The target is an anti-sigma factor antagonist from a Solirubrobacterales bacterium, possibly just one domain of it: MQCAATPLRIETVERGGSLVLVVEGELDIATSPALDEALVRARATNAPRIVVQLDGVSFIDSTGLHVLIKHTGATVGHARIHLTKGSPQTQRLFELSGAFDYLPFVVD

The starting binder is a nanobody of 113 residues: QVQLQESGGGLVQPGGSLRLSCAASGTTISSKGLGWYRQAPGKERELVASIFSSDFQNYAESVEGRFTISRDNVKNTLYLQMNSLKPEDTAMYYCRDFFEPSWGQGTQVTVSS

Modelled complex:
Amino acid sequence: MQCAATPLRIETVERGGSLVLVVEGELDIATSPALDEALVRARATNAPRIVVQLDGVSFIDSTGLHVLIKHTGATVGHARIHLTKGSPQTQRLFELSGAFDYLPFVVD
Amino acid sequence: QVQLQESGGGLVQPGGSLRLSCAASGTTISSKGLGWYRQAPGKERELVASIFSSDFQNYAESVEGRFTISRDNVKNTLYLQMNSLKPEDTAMYYCRDFFEPSWGQGTQVTVSS
Repeated sequence: MQCAATPLRIETVERGGSLVLVVEGELDIATSPALDEALVRARATNAPRIVVQLDGVSFIDSTGLHVLIKHTGATVGHARIHLTKGSPQTQRLFELSGAFDYLPFVVD
Repeated sequence: QVQLQESGGGLVQPGGSLRLSCAASGTTISSKGLGWYRQAPGKERELVASIFSSDFQNYAESVEGRFTISRDNVKNTLYLQMNSLKPEDTAMYYCRDFFEPSWGQGTQVTVSS
């Protein structure tokens, strides 16, 4: 029996001076390395602002959360990388874990 | 004045274990998001483990299953239990409150035969 891997898709687009990573799928131990690599590449650019769009993420676990904290945990000054809040399920993970206040969300 | 002081590092053989401590004074760690970071020679500082007020724990893939972050709210101390140590774990290790802008002195871990 063959099982397809759960895909994670990351599309990088430029929007209004920001580099936007549009993330779709599940973030777990198998897929989170792809996001980590994409963020390493994004940070290596000259883009003054990077946005991780999580609206298409259907599942995230602690390995996915680790990657987000790793790249957004800058504590001095304004964060270069910001996140959208994602689905209600993703927001519940951020709240239940206690990470919500430590993540730099896009402000409207 | 808030201080976080790392200790517990040392020289250990591959496969060995160490327990790092991060003693806090001037603040209470029970309600904080905290992390252990490491910096190997020639590399950037990286987050290896984190814990939040709910005790939800997160780990880098490279240490998952080998390292355990924990906190003792009575002793106001954060710990990192490191098992099955490998040469690539050699680094200066730091603890930090995610909102704190400064770094402590760190504690050196060297894994070598």

The site is mostly helical. On one side, the target's Leu65, His66, Ile69 and Lys70 meet the binder's framework residues Leu47 and Ala60 and its CDR2 residue Asn58. On the other, the target's stretch from Leu93 to Tyr102 faces Gly33 of CDR1, Phe52, Ser54 and Phe56 of CDR2, and Phe98 and Phe99 of CDR3. Numbering runs sequentially along each chain and follows no antibody scheme.

All structures and binding outcomes here are computed from models, and none is measured. Each trial mutates the binder and is compared with the running best, initially the starting design.

Does Ser53 to Asn, in CDR2, make binding stronger or weaker?

Prediction: Stronger. Serine only grazes the target's Gly98, while asparagine brushes both Ser97 and Gly98. The longer polar side chain may suit this edge of the site, though such light contacts hardly explain the gain. The mutation joins the running best.

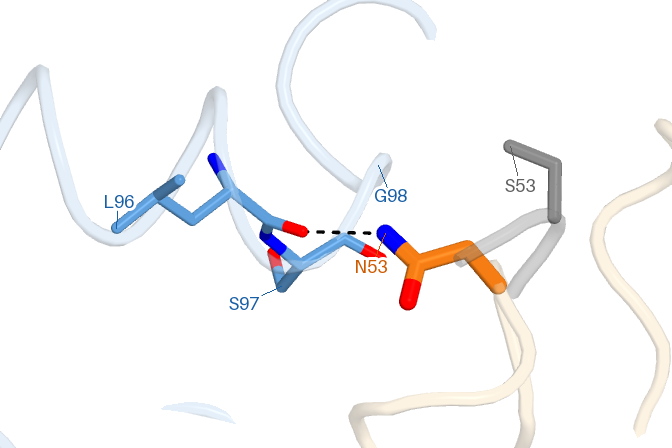
Ser53 to Asn beside the target's Leu96, Ser97 and Gly98, with the old side chain gray, the new one orange and target residues blue. Only one of the repeated predictions is pictured each time, with dashes for its possible hydrogen bonds; some don't hold up in repeat predictions, and the text doesn't count them.

Does the Gly33 to Ile variant, altered in CDR1, lose affinity for the target?

Prediction: Yes, a great deal. Glycine's backbone hydrogen-bonds to the target's Tyr102, and with isoleucine the model cannot place the binder reliably. A branched side chain probably crowds that close approach.

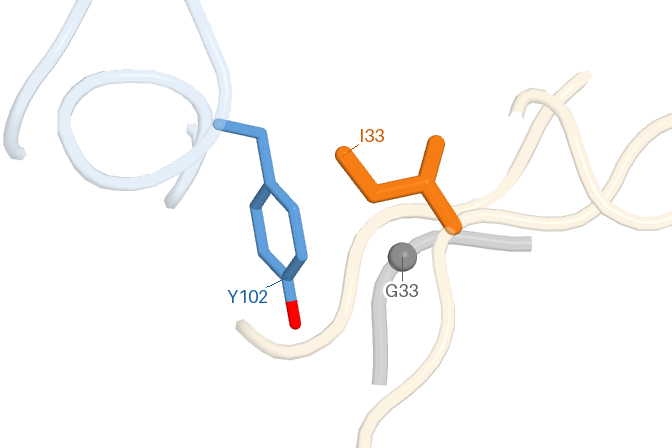
Gly33 to Ile, shown with the target's Tyr102.

Is binding enhanced by Arg96 to Pro, at the base of CDR3?

Prediction: No, it is diminished. Arginine skims the target's Thr75, whereas proline makes no lasting contact. A new hydrogen bond from the backbone of the binder's Ser31 to the target's Tyr102 does not rescue it. Proline restricts the backbone and lacks an amide hydrogen, so it may disturb the loop's footing.

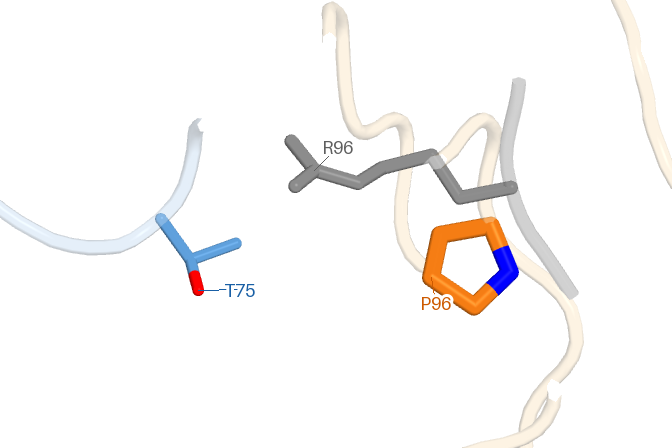
Arg96 to Pro, shown with the target's Thr75.

Would Phe56 to Leu, in CDR2, help or hurt the interaction?

Prediction: It would hurt badly. In the running best, the ring rests against the target's Leu93, Leu96 and Ser97. The leucine variant yields no trustworthy arrangement of the complex. Leucine is hydrophobic too, so the patch seems to need the ring's size or flat shape.

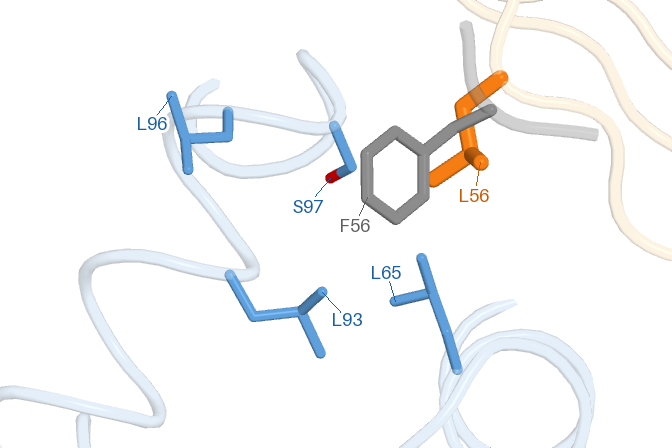
Phe56 to Leu among the target's Leu65, Leu93, Leu96 and Ser97.

Which word fits binding after Tyr59 to Ile, at the end of CDR2: stronger or weaker?

Prediction: Neither; it is about equal. Tyrosine just reaches the target's His66, and isoleucine lightly touches Ser62, Thr63 and His66. Elsewhere, the binder's Ser31 gains a backbone hydrogen bond to the target's Tyr102, and its Asn58 gains packing on the target's Ile69. Position 59 looks peripheral, and the running best keeps tyrosine.

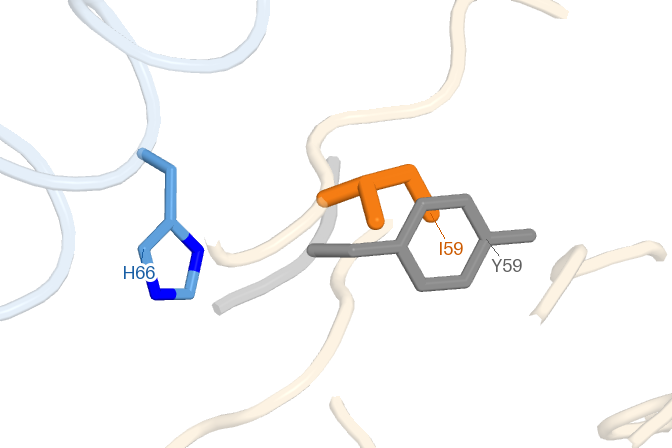
Tyr59 to Ile near the target's His66.

Does Phe98 to Trp, in CDR3, cost the binder affinity?

Prediction: Yes, heavily. Phenylalanine lies against the target's Ile69 and Tyr102, a natural setting for a nonpolar ring. With tryptophan, the binder's position becomes uncertain. The larger double ring may not fit the available space.

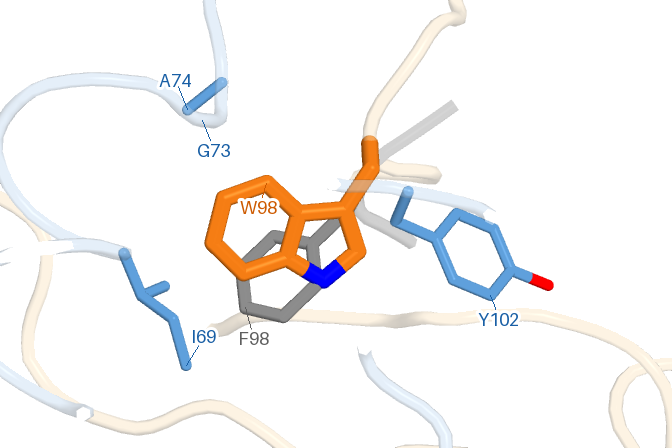
Phe98 to Trp with the target's Ile69, Gly73, Ala74 and Tyr102.

Does Glu100 to Gly, also in CDR3, enhance binding?

Prediction: No, it diminishes it. Neither residue keeps in touch with the target, so contacts do not explain the loss. Glycine might loosen the loop that presents the binder's Phe98 and Phe99.

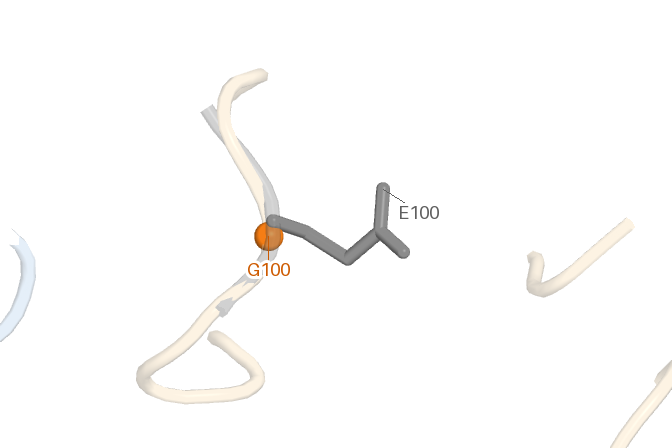
Glu100 to Gly, with no target residue close enough to draw.

Would Asn58 to His, in CDR2, help or hurt?

Prediction: It would hurt greatly. Asparagine sits against the target's Leu65 and His66, and the histidine variant has no dependable binding pose. Both side chains are polar, which suggests that the ring is too bulky or awkwardly shaped to lie along this helix.

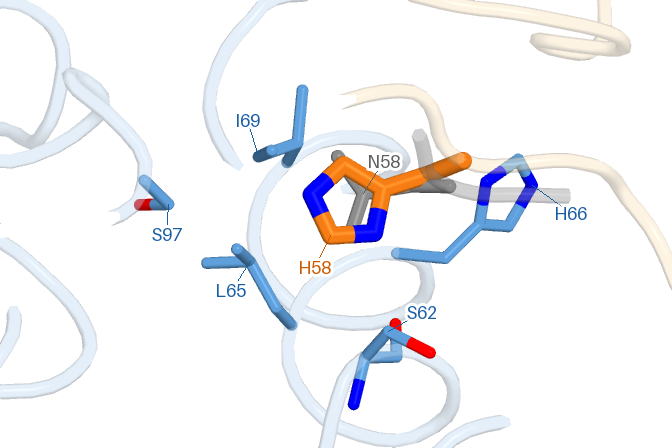
Asn58 to His with the target's Ser62, Leu65, His66, Ile69 and Ser97.

Is binding stronger or weaker with Gly33 to Val in CDR1?

Prediction: Much weaker. Where glycine offers its backbone to the target's Tyr102, valine leaves the model unsure of the complex, just as isoleucine does. Even the smaller branched residue appears to be too much here, although glycine's backbone freedom could also matter.

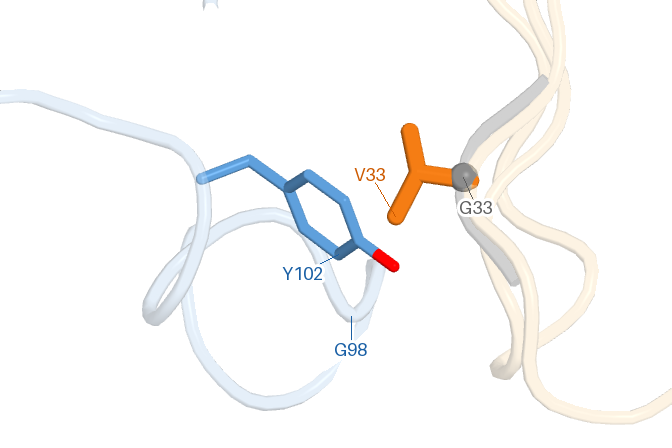
Gly33 to Val, laid onto the earlier design's pose, with the target's Gly98 and Tyr102.

Does the Phe52 to Asp variant, altered in CDR2, lose affinity?

Prediction: Yes, a large amount. Phenylalanine nestles among the target's Ile69, Gly98, Ala99 and Tyr102, and no reliable pose emerges with aspartate. A short, charged side chain would leave this largely nonpolar surface uncovered and be costly to bury.

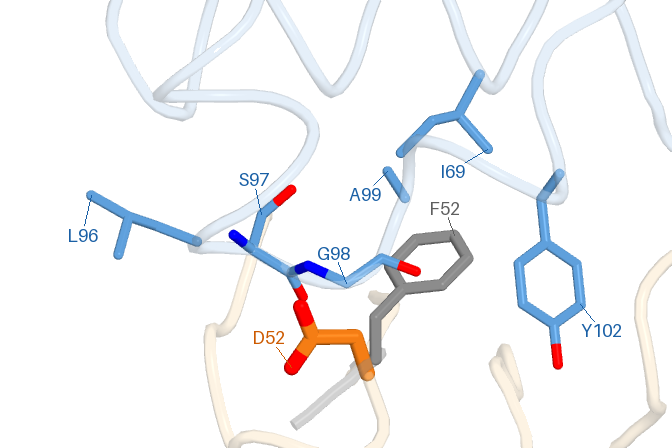
Phe52 to Asp, laid onto the earlier design's pose, with target residues including Ile69, Gly98, Ala99 and Tyr102.

Is binding enhanced by Phe52 to Arg?

Prediction: No, it is sharply diminished. The ring's packing gives way to an uncertain complex. Arginine has length and a flat tip, but its positive charge probably suits these surroundings no better than a negative one.

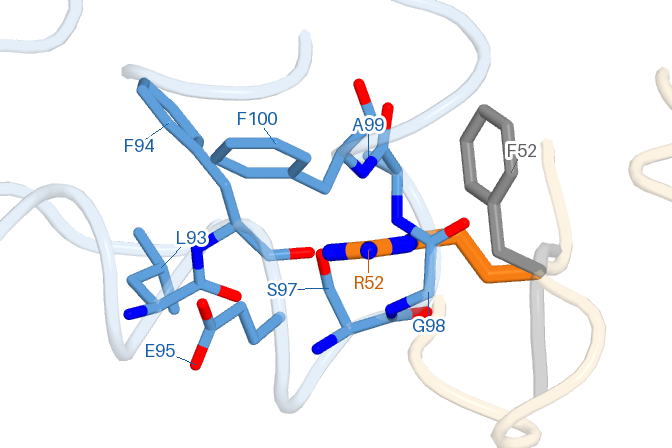
Phe52 to Arg, laid onto the earlier design's pose, with target residues including Leu93, Ser97, Gly98 and Ala99.

Would Phe52 to Trp help or hurt the interaction?

Prediction: It would hurt severely. Tryptophan keeps the aromatic character, yet the model cannot settle on a placement. The space by the target's Ile69 and Tyr102 apparently takes a single ring more readily than a fused pair.

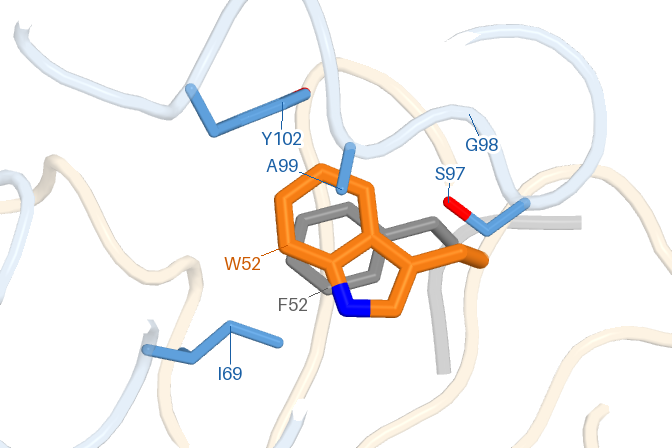
Phe52 to Trp, laid onto the earlier design's pose, with the target's Ile69, Ser97, Gly98, Ala99 and Tyr102.

Stronger or weaker: which describes binding with Phe52 to Ile?

Prediction: Far weaker. Isoleucine preserves hydrophobicity, but no convincing pose results. Branched and shorter, it probably cannot span the surface from the target's Ile69 to Tyr102 as the flat ring does.

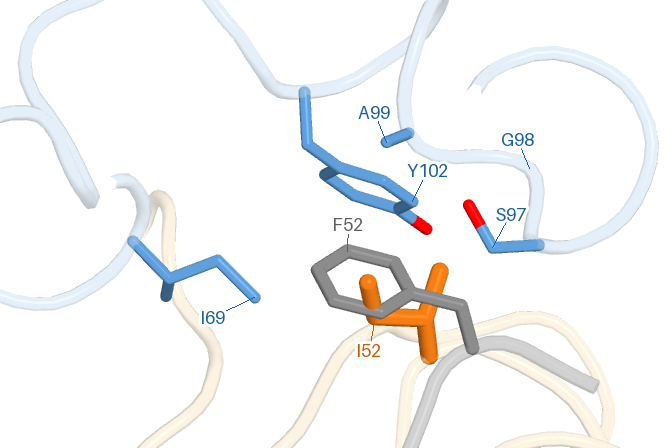
Phe52 to Ile with the target's Ile69, Ser97, Gly98, Ala99 and Tyr102.

Is affinity lost with Phe52 to Asn?

Prediction: Yes, much of it. This small, neutral amide also leaves the pose in doubt. Taken together, the substitutions suggest that position 52 depends on phenylalanine's particular combination of size, flatness and nonpolar surface.

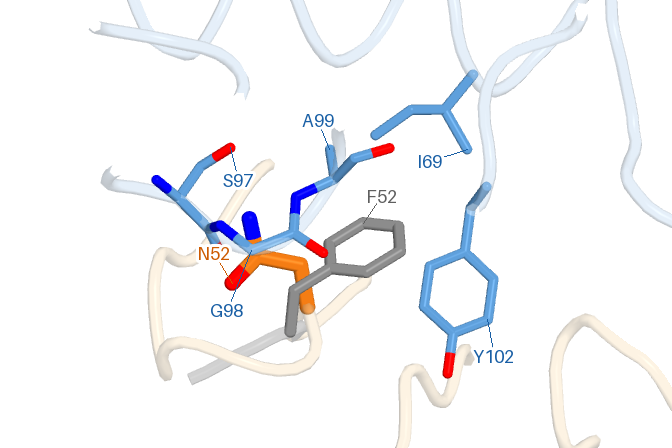
Phe52 to Asn, laid onto the earlier design's pose, with the target's Ile69, Ser97, Gly98, Ala99 and Tyr102.

Does Phe56 to Asp, in CDR2, enhance binding?

Prediction: No, it greatly diminishes it. The ring that covers the target's Leu93, Leu96 and Ser97 is gone, and the binder cannot be placed with confidence. Like leucine, aspartate lacks the broad face this patch seems to favor, and it also brings charge to a mostly nonpolar spot.

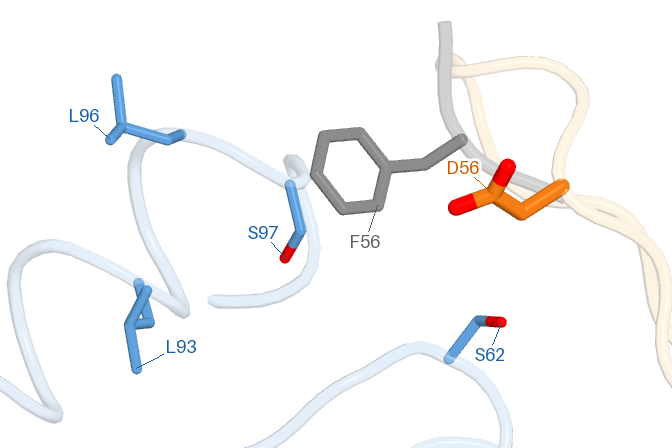
Phe56 to Asp with the target's Ser62, Leu93, Leu96 and Ser97.

Would Phe99 to Arg, in CDR3, help or hurt?

Prediction: It would help greatly. Phenylalanine only packs against the target's Tyr102. Arginine retains that packing and adds a hydrogen bond to the backbone of the target's Asp101. The gain plausibly comes from a long side chain that can lie along a ring while offering a hydrogen-bond donor. The running best now carries Asn53 and Arg99.

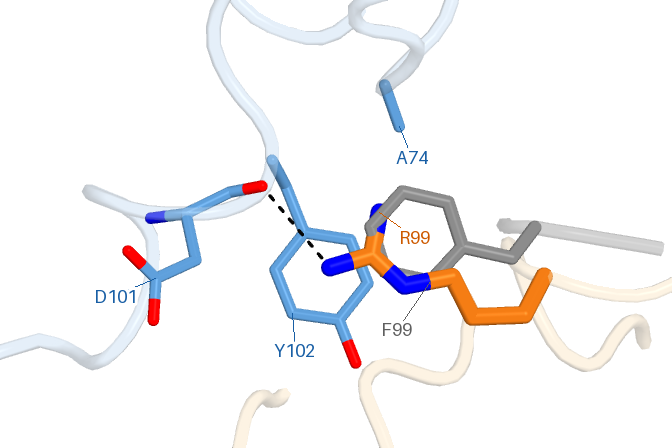
Phe99 to Arg with the target's Ala74, Asp101 and Tyr102.

Does Asn53 to Arg, in CDR2, leave binding stronger or weaker?

Prediction: Weaker. Asparagine merely brushes the target's Ser97 and Gly98. Arginine packs on Gly98, hydrogen-bonds to its backbone and forms a salt bridge with the target's Asp101, while the binder's Phe56 gains packing on the target's Leu65. These added contacts do not account for the decline. Perhaps immobilizing arginine and stripping away its water costs more than they return. Asn53 stays.

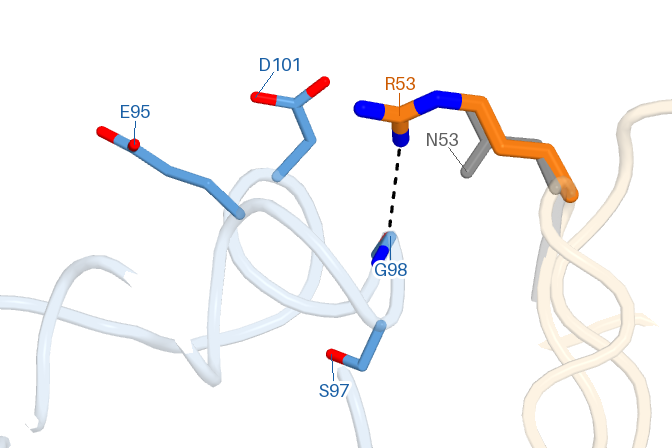
Asn53 to Arg with the target's Glu95, Ser97, Gly98 and Asp101.

Does the Ser54 to Lys variant, altered in CDR2, lose affinity?

Prediction: No, affinity is roughly preserved. Serine hydrogen-bonds to the backbone of the target's Leu96 and Ser97, while lysine makes no steady contact. However, the binder's Asn53 now bonds to the backbone of both residues, including a backbone-to-backbone bond with Ser97. The neighbor seems to compensate, and with no gain, Ser54 stays.

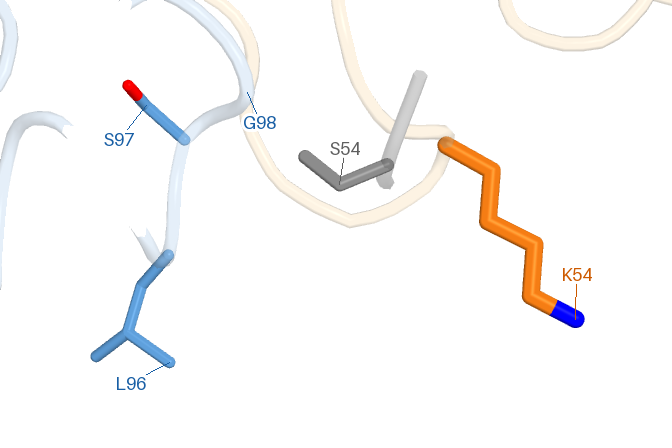
Ser54 to Lys beside the target's Leu96, Ser97 and Gly98.

Is binding enhanced by Pro101 to Ser, in CDR3?

Prediction: No, it is essentially unaltered. Neither residue holds a contact with the target. Over in CDR2, the hydrogen bonds to the backbone of the target's Leu96 and Ser97 pass from the binder's Ser54 to its Asn53, again suggesting that either can serve. The running best keeps proline.

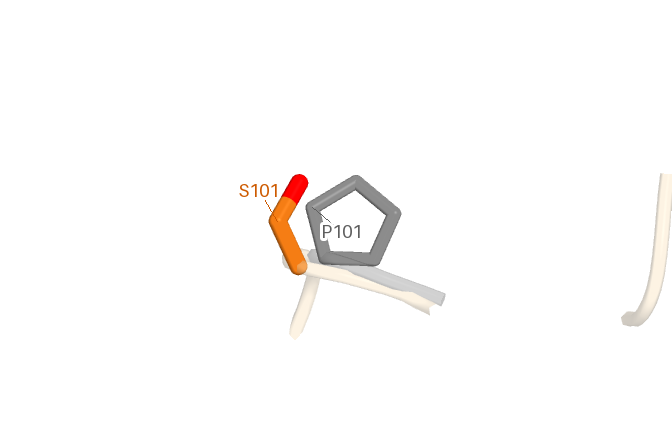
Pro101 to Ser, with no target residue close enough to draw.

The best design overall carries Ser53 to Asn and Phe99 to Arg. Its interface is modeled with confidence, and it is predicted to bind far better than the starting design: QVQLQESGGGLVQPGGSLRLSCAASGTTISSKGLGWYRQAPGKERELVASIFNSDFQNYAESVEGRFTISRDNVKNTLYLQMNSLKPEDTAMYYCRDFREPSWGQGTQVTVSS

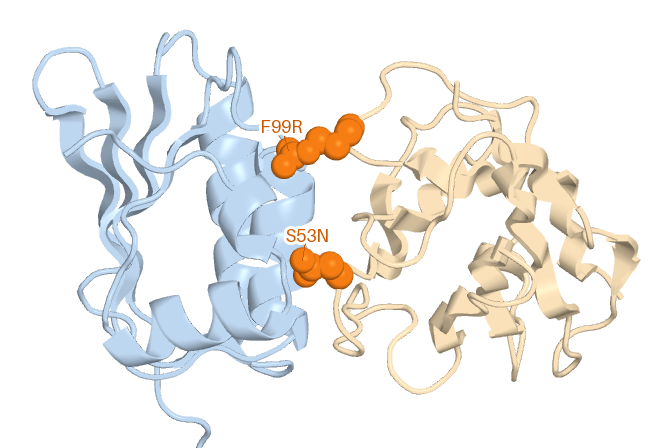
The whole final complex, with the target pale blue, the binder pale orange and the side chains that differ from the start as orange spheres.

What, then, does this target want? The predictions favor closely fitted phenylalanines at three binder positions. In the final model, Phe52 covers the target's Ile69, Gly98, Ala99 and Tyr102; Phe56 meets Ser62, Leu93 and Ser97; and Phe98 meets Ala74 and Tyr102. They also favor glycine at binder position 33, with its backbone bonded to the target's Tyr102, and compact asparagine at 58, against the target's Leu65 and His66. The binder's Leu47 and Ala60 engage the target's His66, and its Glu61 and Glu64 rest on the target's Ile29, though these positions are untested.

Around that core, the predictions favor polar groups that reach the target's backbone. Arginine suits binder position 99, pairing a bond to the target's Asp101 with packing on Tyr102. Asparagine is preferred at 53, and either it or Ser54 can bond to the target's Leu96 and Ser97.

The models argue against branched side chains at 33, histidine at 58, and swapping the three core rings, even for other hydrophobic residues. They also disfavor proline at 96 and glycine at 100, despite little or no contact there, and arginine at 53, where even a new salt bridge comes with weaker predicted binding.